# Substitutions in a minibinder against a Clostridium IrrE N-terminal-like domain-containing protein

The target is the IrrE N-terminal-like domain-containing protein from Clostridium.

Target sequence: MGWEWINKIVINLKKNYLTNSPYELCRCLNIEIVRVKHNYFLLYNRKSTYFRNINNKQIIFIADDLYGKEEEFILRHELGHAILHPNIQNSRYCNTGKIDRQADYFALILTDITFDSIKMNEMTISQISSCINVPFEALSQLVNL

Starting binder sequence: MITEEDLFELMVFTLNELKKKGASKEEAKEVIDEFYDLYKENFGGDEETFKKVKAKFEKLYFN

All structures here are computed rather than measured, as is every judgment that a substitution strengthens, weakens or maintains binding.

Trial 1. E9L is made on the starting binder, which is the first template, meaning the best design so far. Glu9, in binder helix 1, lies against target Asn53 and hydrogen-bonds to it. It seems from the prediction that the E9L variant binds the target less strongly than the template, so it is set aside. The variant cannot be placed reliably on the target, and the contacts of Leu9 are unknown. A leucine side chain cannot form hydrogen bonds, so losing the link to Asn53 is a likely cause.

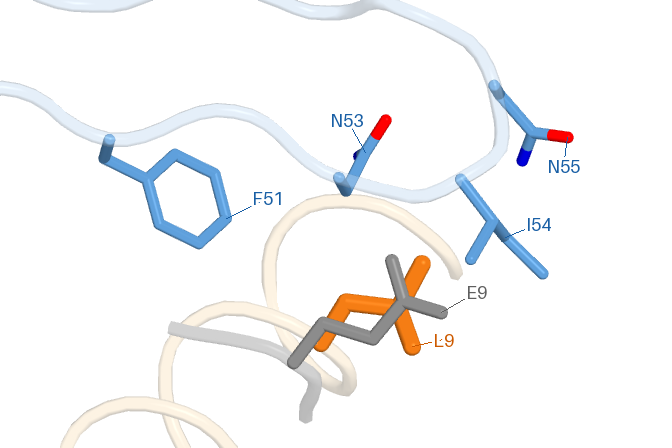
E9L with target Phe51, Asn53, Ile54 and Asn55, showing the old side chain in gray, the new one in orange and the target residues in blue. Throughout, dashed lines are the polar contacts of just the one model drawn; the discussion ignores those that don't recur across predictions.

Trial 2. F43K replaces a ring in binder helix 2 that rests on the target's strand residues Glu32, Val34 and Ile59. The predicted verdict for this entry is a severely impaired binder, and Phe43 stays. No dependable bound arrangement emerges. Lysine could in principle pair with Glu32, but that prospect apparently does not make up for removing a broad nonpolar cover from Val34 and Ile59.

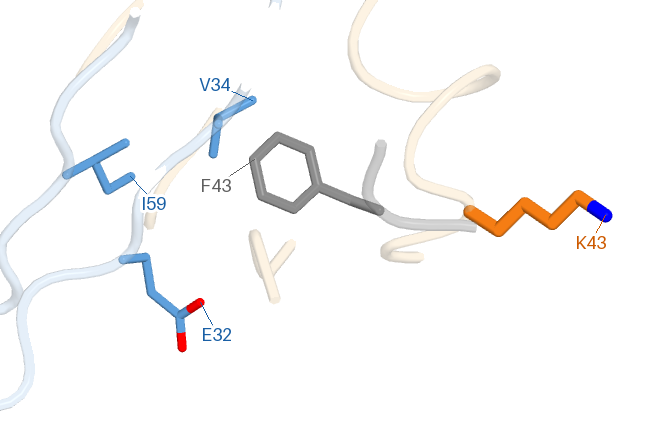
F43K with target Glu32, Val34 and Ile59.

Trial 3. M1H alters the binder's first residue, a loop methionine that only grazes target Glu32 and Lys57. I'd call M1H a predicted loser for binding the target, and the template keeps Met1. The position of the variant on the target is uncertain, and the faint original contacts do not explain the decline.

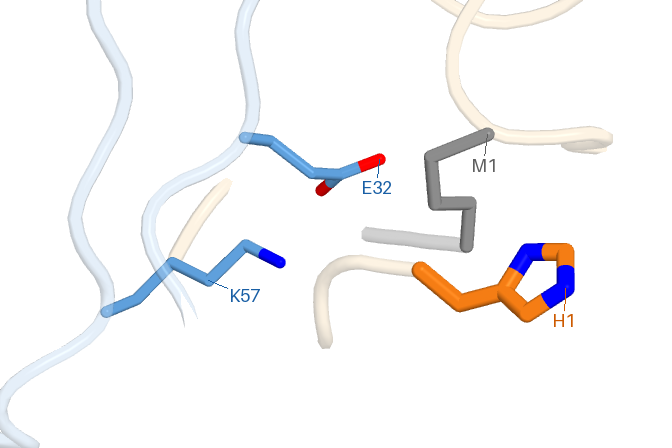
M1H with target Glu32 and Lys57.

Trial 4. L38F enlarges a side chain in binder helix 2 that sits against target Tyr40 and Phe61. The substitution leaves the binder's predicted hold on the target about as it was, and it is not carried forward. Phe38 keeps both partners and also reaches target Val36 and Leu42. The site seems to have room for a ring, although touching more residues brings no evident advantage over leucine.

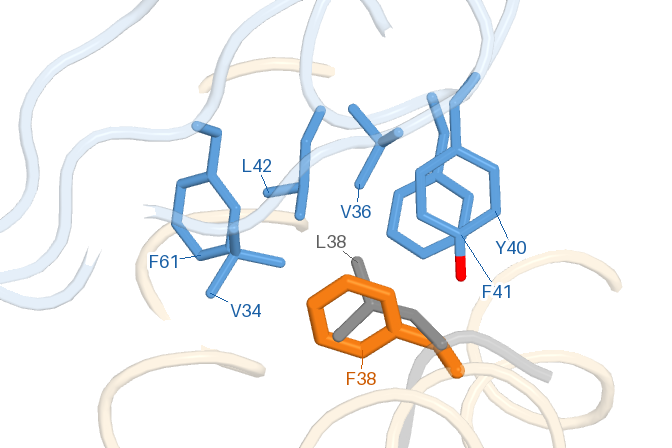
L38F with target Val34, Val36, Tyr40, Phe41, Leu42 and Phe61.

Trial 5. E9R reverses the charge of binder Glu9, the hydrogen-bond partner of target Asn53. Here's what E9R does to this binder: it sharply lowers predicted affinity, so Glu9 remains. The modelled complex is too uncertain to assign contacts to Arg9. Since both leucine and arginine fall short, polarity alone appears insufficient, and the site may need the reach and hydrogen-bond acceptors of glutamate.

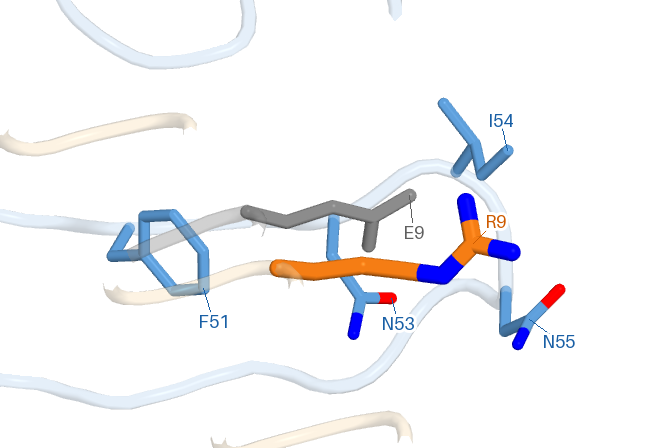
E9R with target Phe51, Asn53, Ile54 and Asn55.

Trial 6. K21Q removes a positive charge from binder helix 1, where Lys21 leans on target Tyr44 and lies near the similarly charged target Arg46. With K21Q, the design likely ranks alongside the template in predicted binding, and the template is unchanged. Gln21 still meets Tyr44, and the close approach of like charges is gone. Any repulsion from Arg46 therefore seems to cost little in this background.

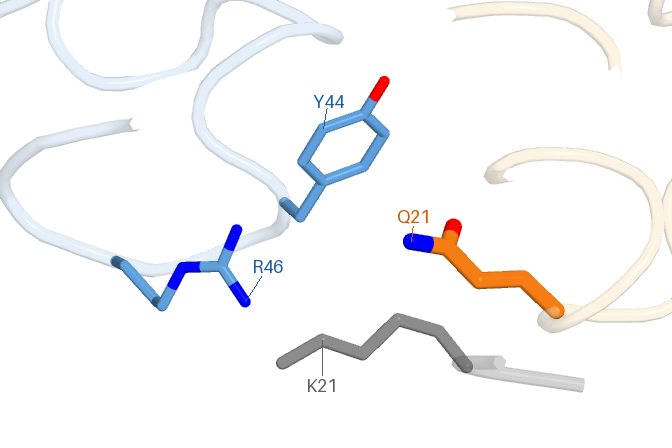
K21Q with target Tyr44 and Arg46.

Trial 7. V31E puts an acidic side chain in binder helix 2, where Val31 touches target Phe41. It seems that the V31E variant, as modelled, binds about as strongly as the template, which keeps Val31. Glu31 also touches Phe41, while binder Thr14 and Phe35 lose contact with that ring. The methylene groups of glutamate may stand in for valine, and the losses nearby carry no clear penalty.

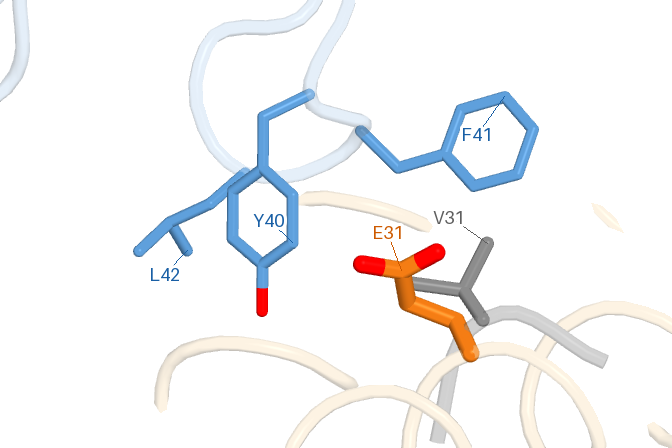
V31E with target Tyr40, Phe41 and Leu42.

Trial 8. V31I lengthens the same binder valine, beside target Phe41, by one carbon. This entry receives a computed verdict of equivalent binder and is not adopted. Ile31 meets Phe41 as valine does and finds no other partner, which suggests that a little more nonpolar bulk adds little here.

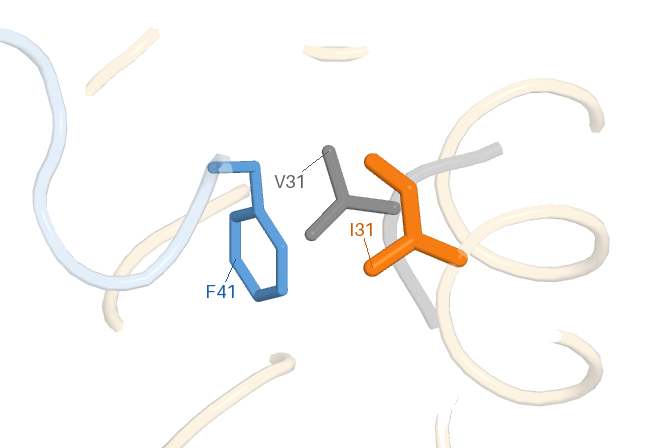
V31I with target Phe41.

Trial 9. V31K exchanges binder Val31, still against target Phe41, for a long, positively charged side chain. I'd call V31K a winner for predicted binding, and the variant becomes the template. Lys31 has the same partner, Phe41, so the contacts alone do not account for the gain. One possibility is that lysine lays its carbon chain along the ring and offers a cation to the aromatic face, a combination that valine, isoleucine and glutamate all lack.

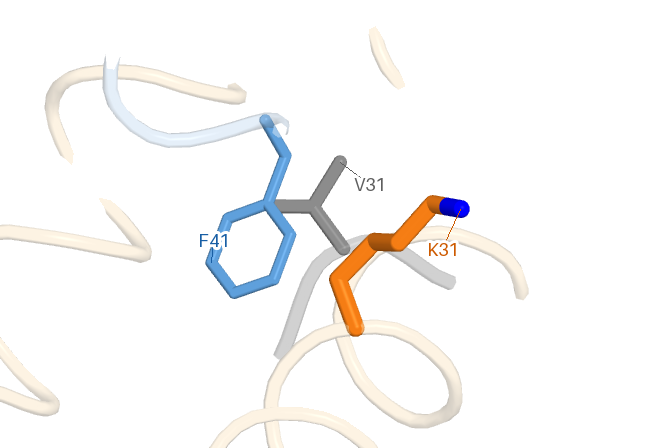
V31K with target Phe41.

Trial 10. K21Q is now made on the template carrying Lys31, in which binder Lys21 rests on target Tyr44. It leaves the binder's predicted hold on the target tighter, and Gln21 joins Lys31 in the template. The glutamine keeps the Tyr44 contact and hydrogen-bonds to the backbone of target Phe41. That bond does not appear in trial 6 and plausibly explains why the outcomes differ. The value of a substitution can thus depend on the sequence around it.

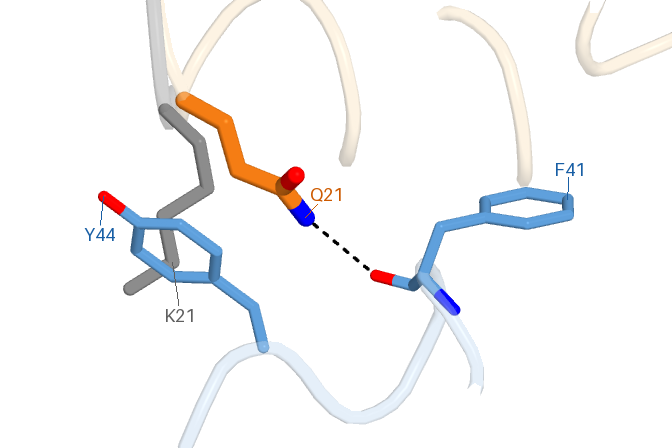
K21Q with target Phe41 and Tyr44.

Trial 11. F35L swaps a ring for a smaller, branched side chain in binder helix 2, where Phe35 at this point just brushes target Tyr40. Here's what F35L does in the model: it greatly lowers affinity, and Phe35 is retained. Leu35 reaches target Phe41, but contacts fall away along helix 1. Binder Glu9 loses its hydrogen bond to target Asn53, binder Leu10 leaves target Ile59, and binder Glu17 leaves target Leu42. Such scattered losses suggest that Phe35 helps set how the helices sit together against the target.

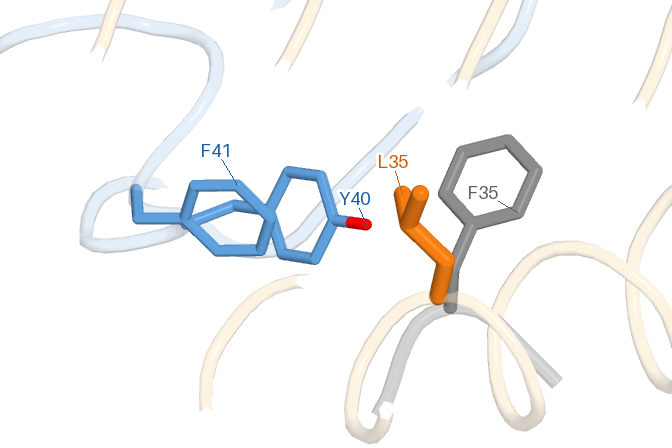
F35L with target Tyr40 and Phe41.

Trial 12. N42L replaces an amide in binder helix 2, lying against target Val34, with a nonpolar group of similar size. With N42L, the design is predicted to rank far below the template as a binder, so Asn42 stays. Leu42 still touches Val34, but binder Leu38 no longer does. The new leucine may crowd out its neighbor one helical turn away, although this modest change hardly explains so large a drop.

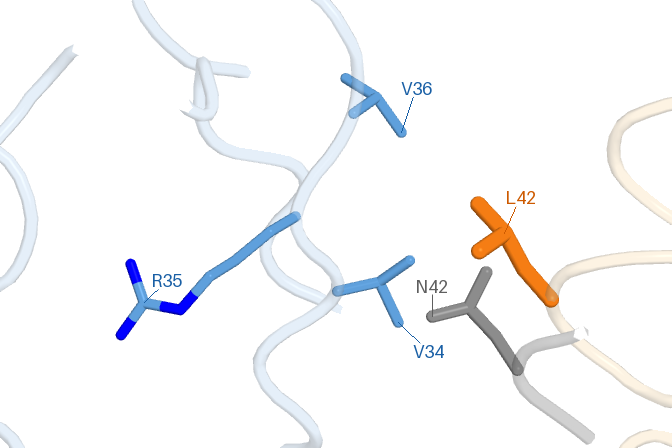
N42L with target Val34, Arg35 and Val36.

Trial 13. I2Q puts a polar residue in the binder's N-terminal loop, where Ile2 lies against target Lys57. It seems that the I2Q variant has weaker computed binding than the template, and it is dropped. Gln2 makes no lasting contact with the target. Isoleucine probably suits the hydrocarbon part of the lysine side chain better than an amide that is readily solvated by water.

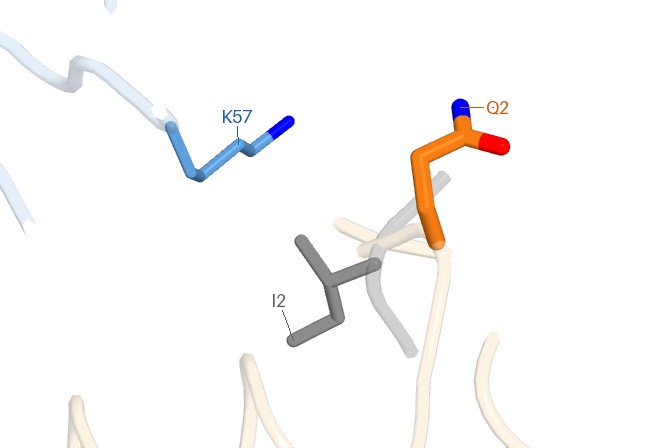
I2Q with target Lys57.

Trial 14. Y39I changes a tyrosine in binder helix 2 that has no consistent contact with the target. The predicted verdict on this entry is an improved binder, and Ile39 enters the template with Gln21 and Lys31. Ile39 settles against target Phe61. Binder Phe35 now engages target Tyr40, Phe41 and Phe61, while binder Leu38 gives up Phe61. The compact, nonpolar isoleucine may help both through its own contact and by letting Phe35 fit more closely among the target's rings.

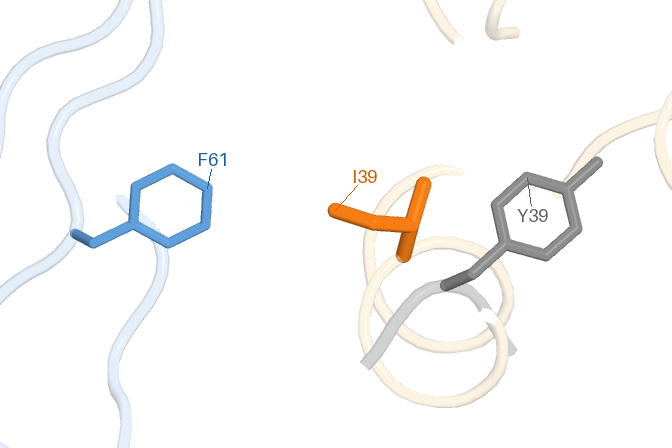
Y39I with target Phe61.

Trial 15. F13M gives binder helix 1 a flexible side chain in place of Phe13, which covers target Leu42, Thr49 and Phe51. On the prediction, I'd call F13M a loser for binding, and the template keeps Phe13. Met13 retains Phe51 but trades the other partners for target Arg52, Asn53 and Gln89. Binder Glu17 gains hydrogen bonds to target Tyr44 and Asn90, and binder Glu9 touches target Ile54 but loses its bond to Asn53. Binder Leu10 comes away from target Phe51 and Phe61. The helix appears to shift, with the new polar contacts failing to repay the lost nonpolar packing.

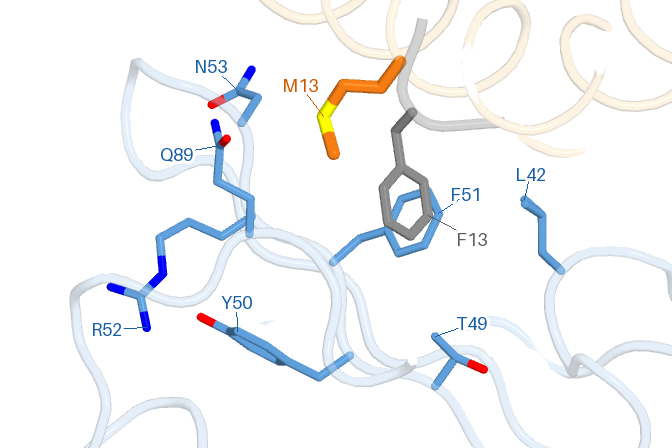
F13M with target Leu42, Thr49, Tyr50, Phe51, Arg52, Asn53 and Gln89.

Trial 16. T14G removes the side chain of Thr14, in binder helix 1, which presses on target Phe41. The substitution leaves the binder's modelled hold on the target tighter than the template's, and it is kept. Gly14 only skims target Phe41 and Leu42. Binder Leu38 regains target Phe61, while binder Phe35 loses target Tyr40. Glycine usually destabilizes a helix, so the gain may come from clearing space for Phe41 and Leu42 to settle against the binder.

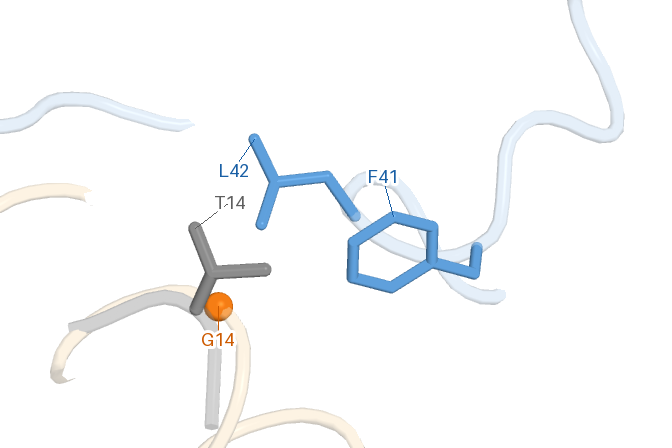
T14G with target Phe41 and Leu42.

The best design overall carries T14G, K21Q, V31K and Y39I. It ranks far above the starting binder in predicted binding, and its interface is modelled with confidence.

Final binder sequence: MITEEDLFELMVFGLNELKKQGASKEEAKEKIDEFYDLIKENFGGDEETFKKVKAKFEKLYFN

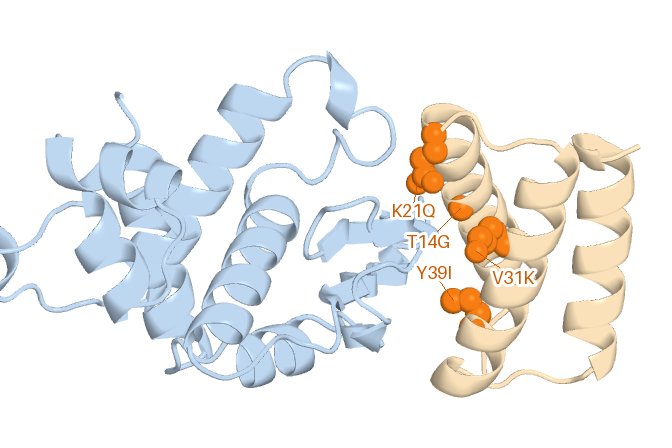
The whole final complex, with the target in pale blue, the binder in pale orange and the side chains that differ from the start as orange spheres.

For this target, the predictions favor a nonpolar binding face edged by specific polar contacts. On binder helix 1, Leu10 and an aromatic Phe13 together cover target Leu42, Thr49, Phe51, Ile59 and Phe61. Acidic binder residues supply much of the polar edge: Glu5 hydrogen-bonds to target Asn55, Asp6 and Glu9 bond to target Asn53, and Glu17 forms a salt bridge with target Arg46. Of these binder positions, only 9 and 13 are tested by substitution. Around target Phe41, which binder Leu18 also touches, the favored binder has glycine at 14, lysine at 31 and, with that lysine present, a glutamine at 21 that bonds to the target backbone.

On binder helix 2, the predictions favor a ring at 35, leucine or phenylalanine at 38 and a compact nonpolar residue at 39, all gathered around target Phe61. They also favor binder Asn42 beside target Val34, binder Phe43 over target Val34 and Ile59, and keeping Met1 and Ile2 in the binder's opening loop.

The binder changes predicted to cost most are arginine at 9, lysine at 43 and leucine at 35 or 42. Leucine at 9 and methionine at 13 are also best avoided. Extra contacts do not guarantee better predicted binding, and a side chain with little direct contact may still hold the rest of the interface in place.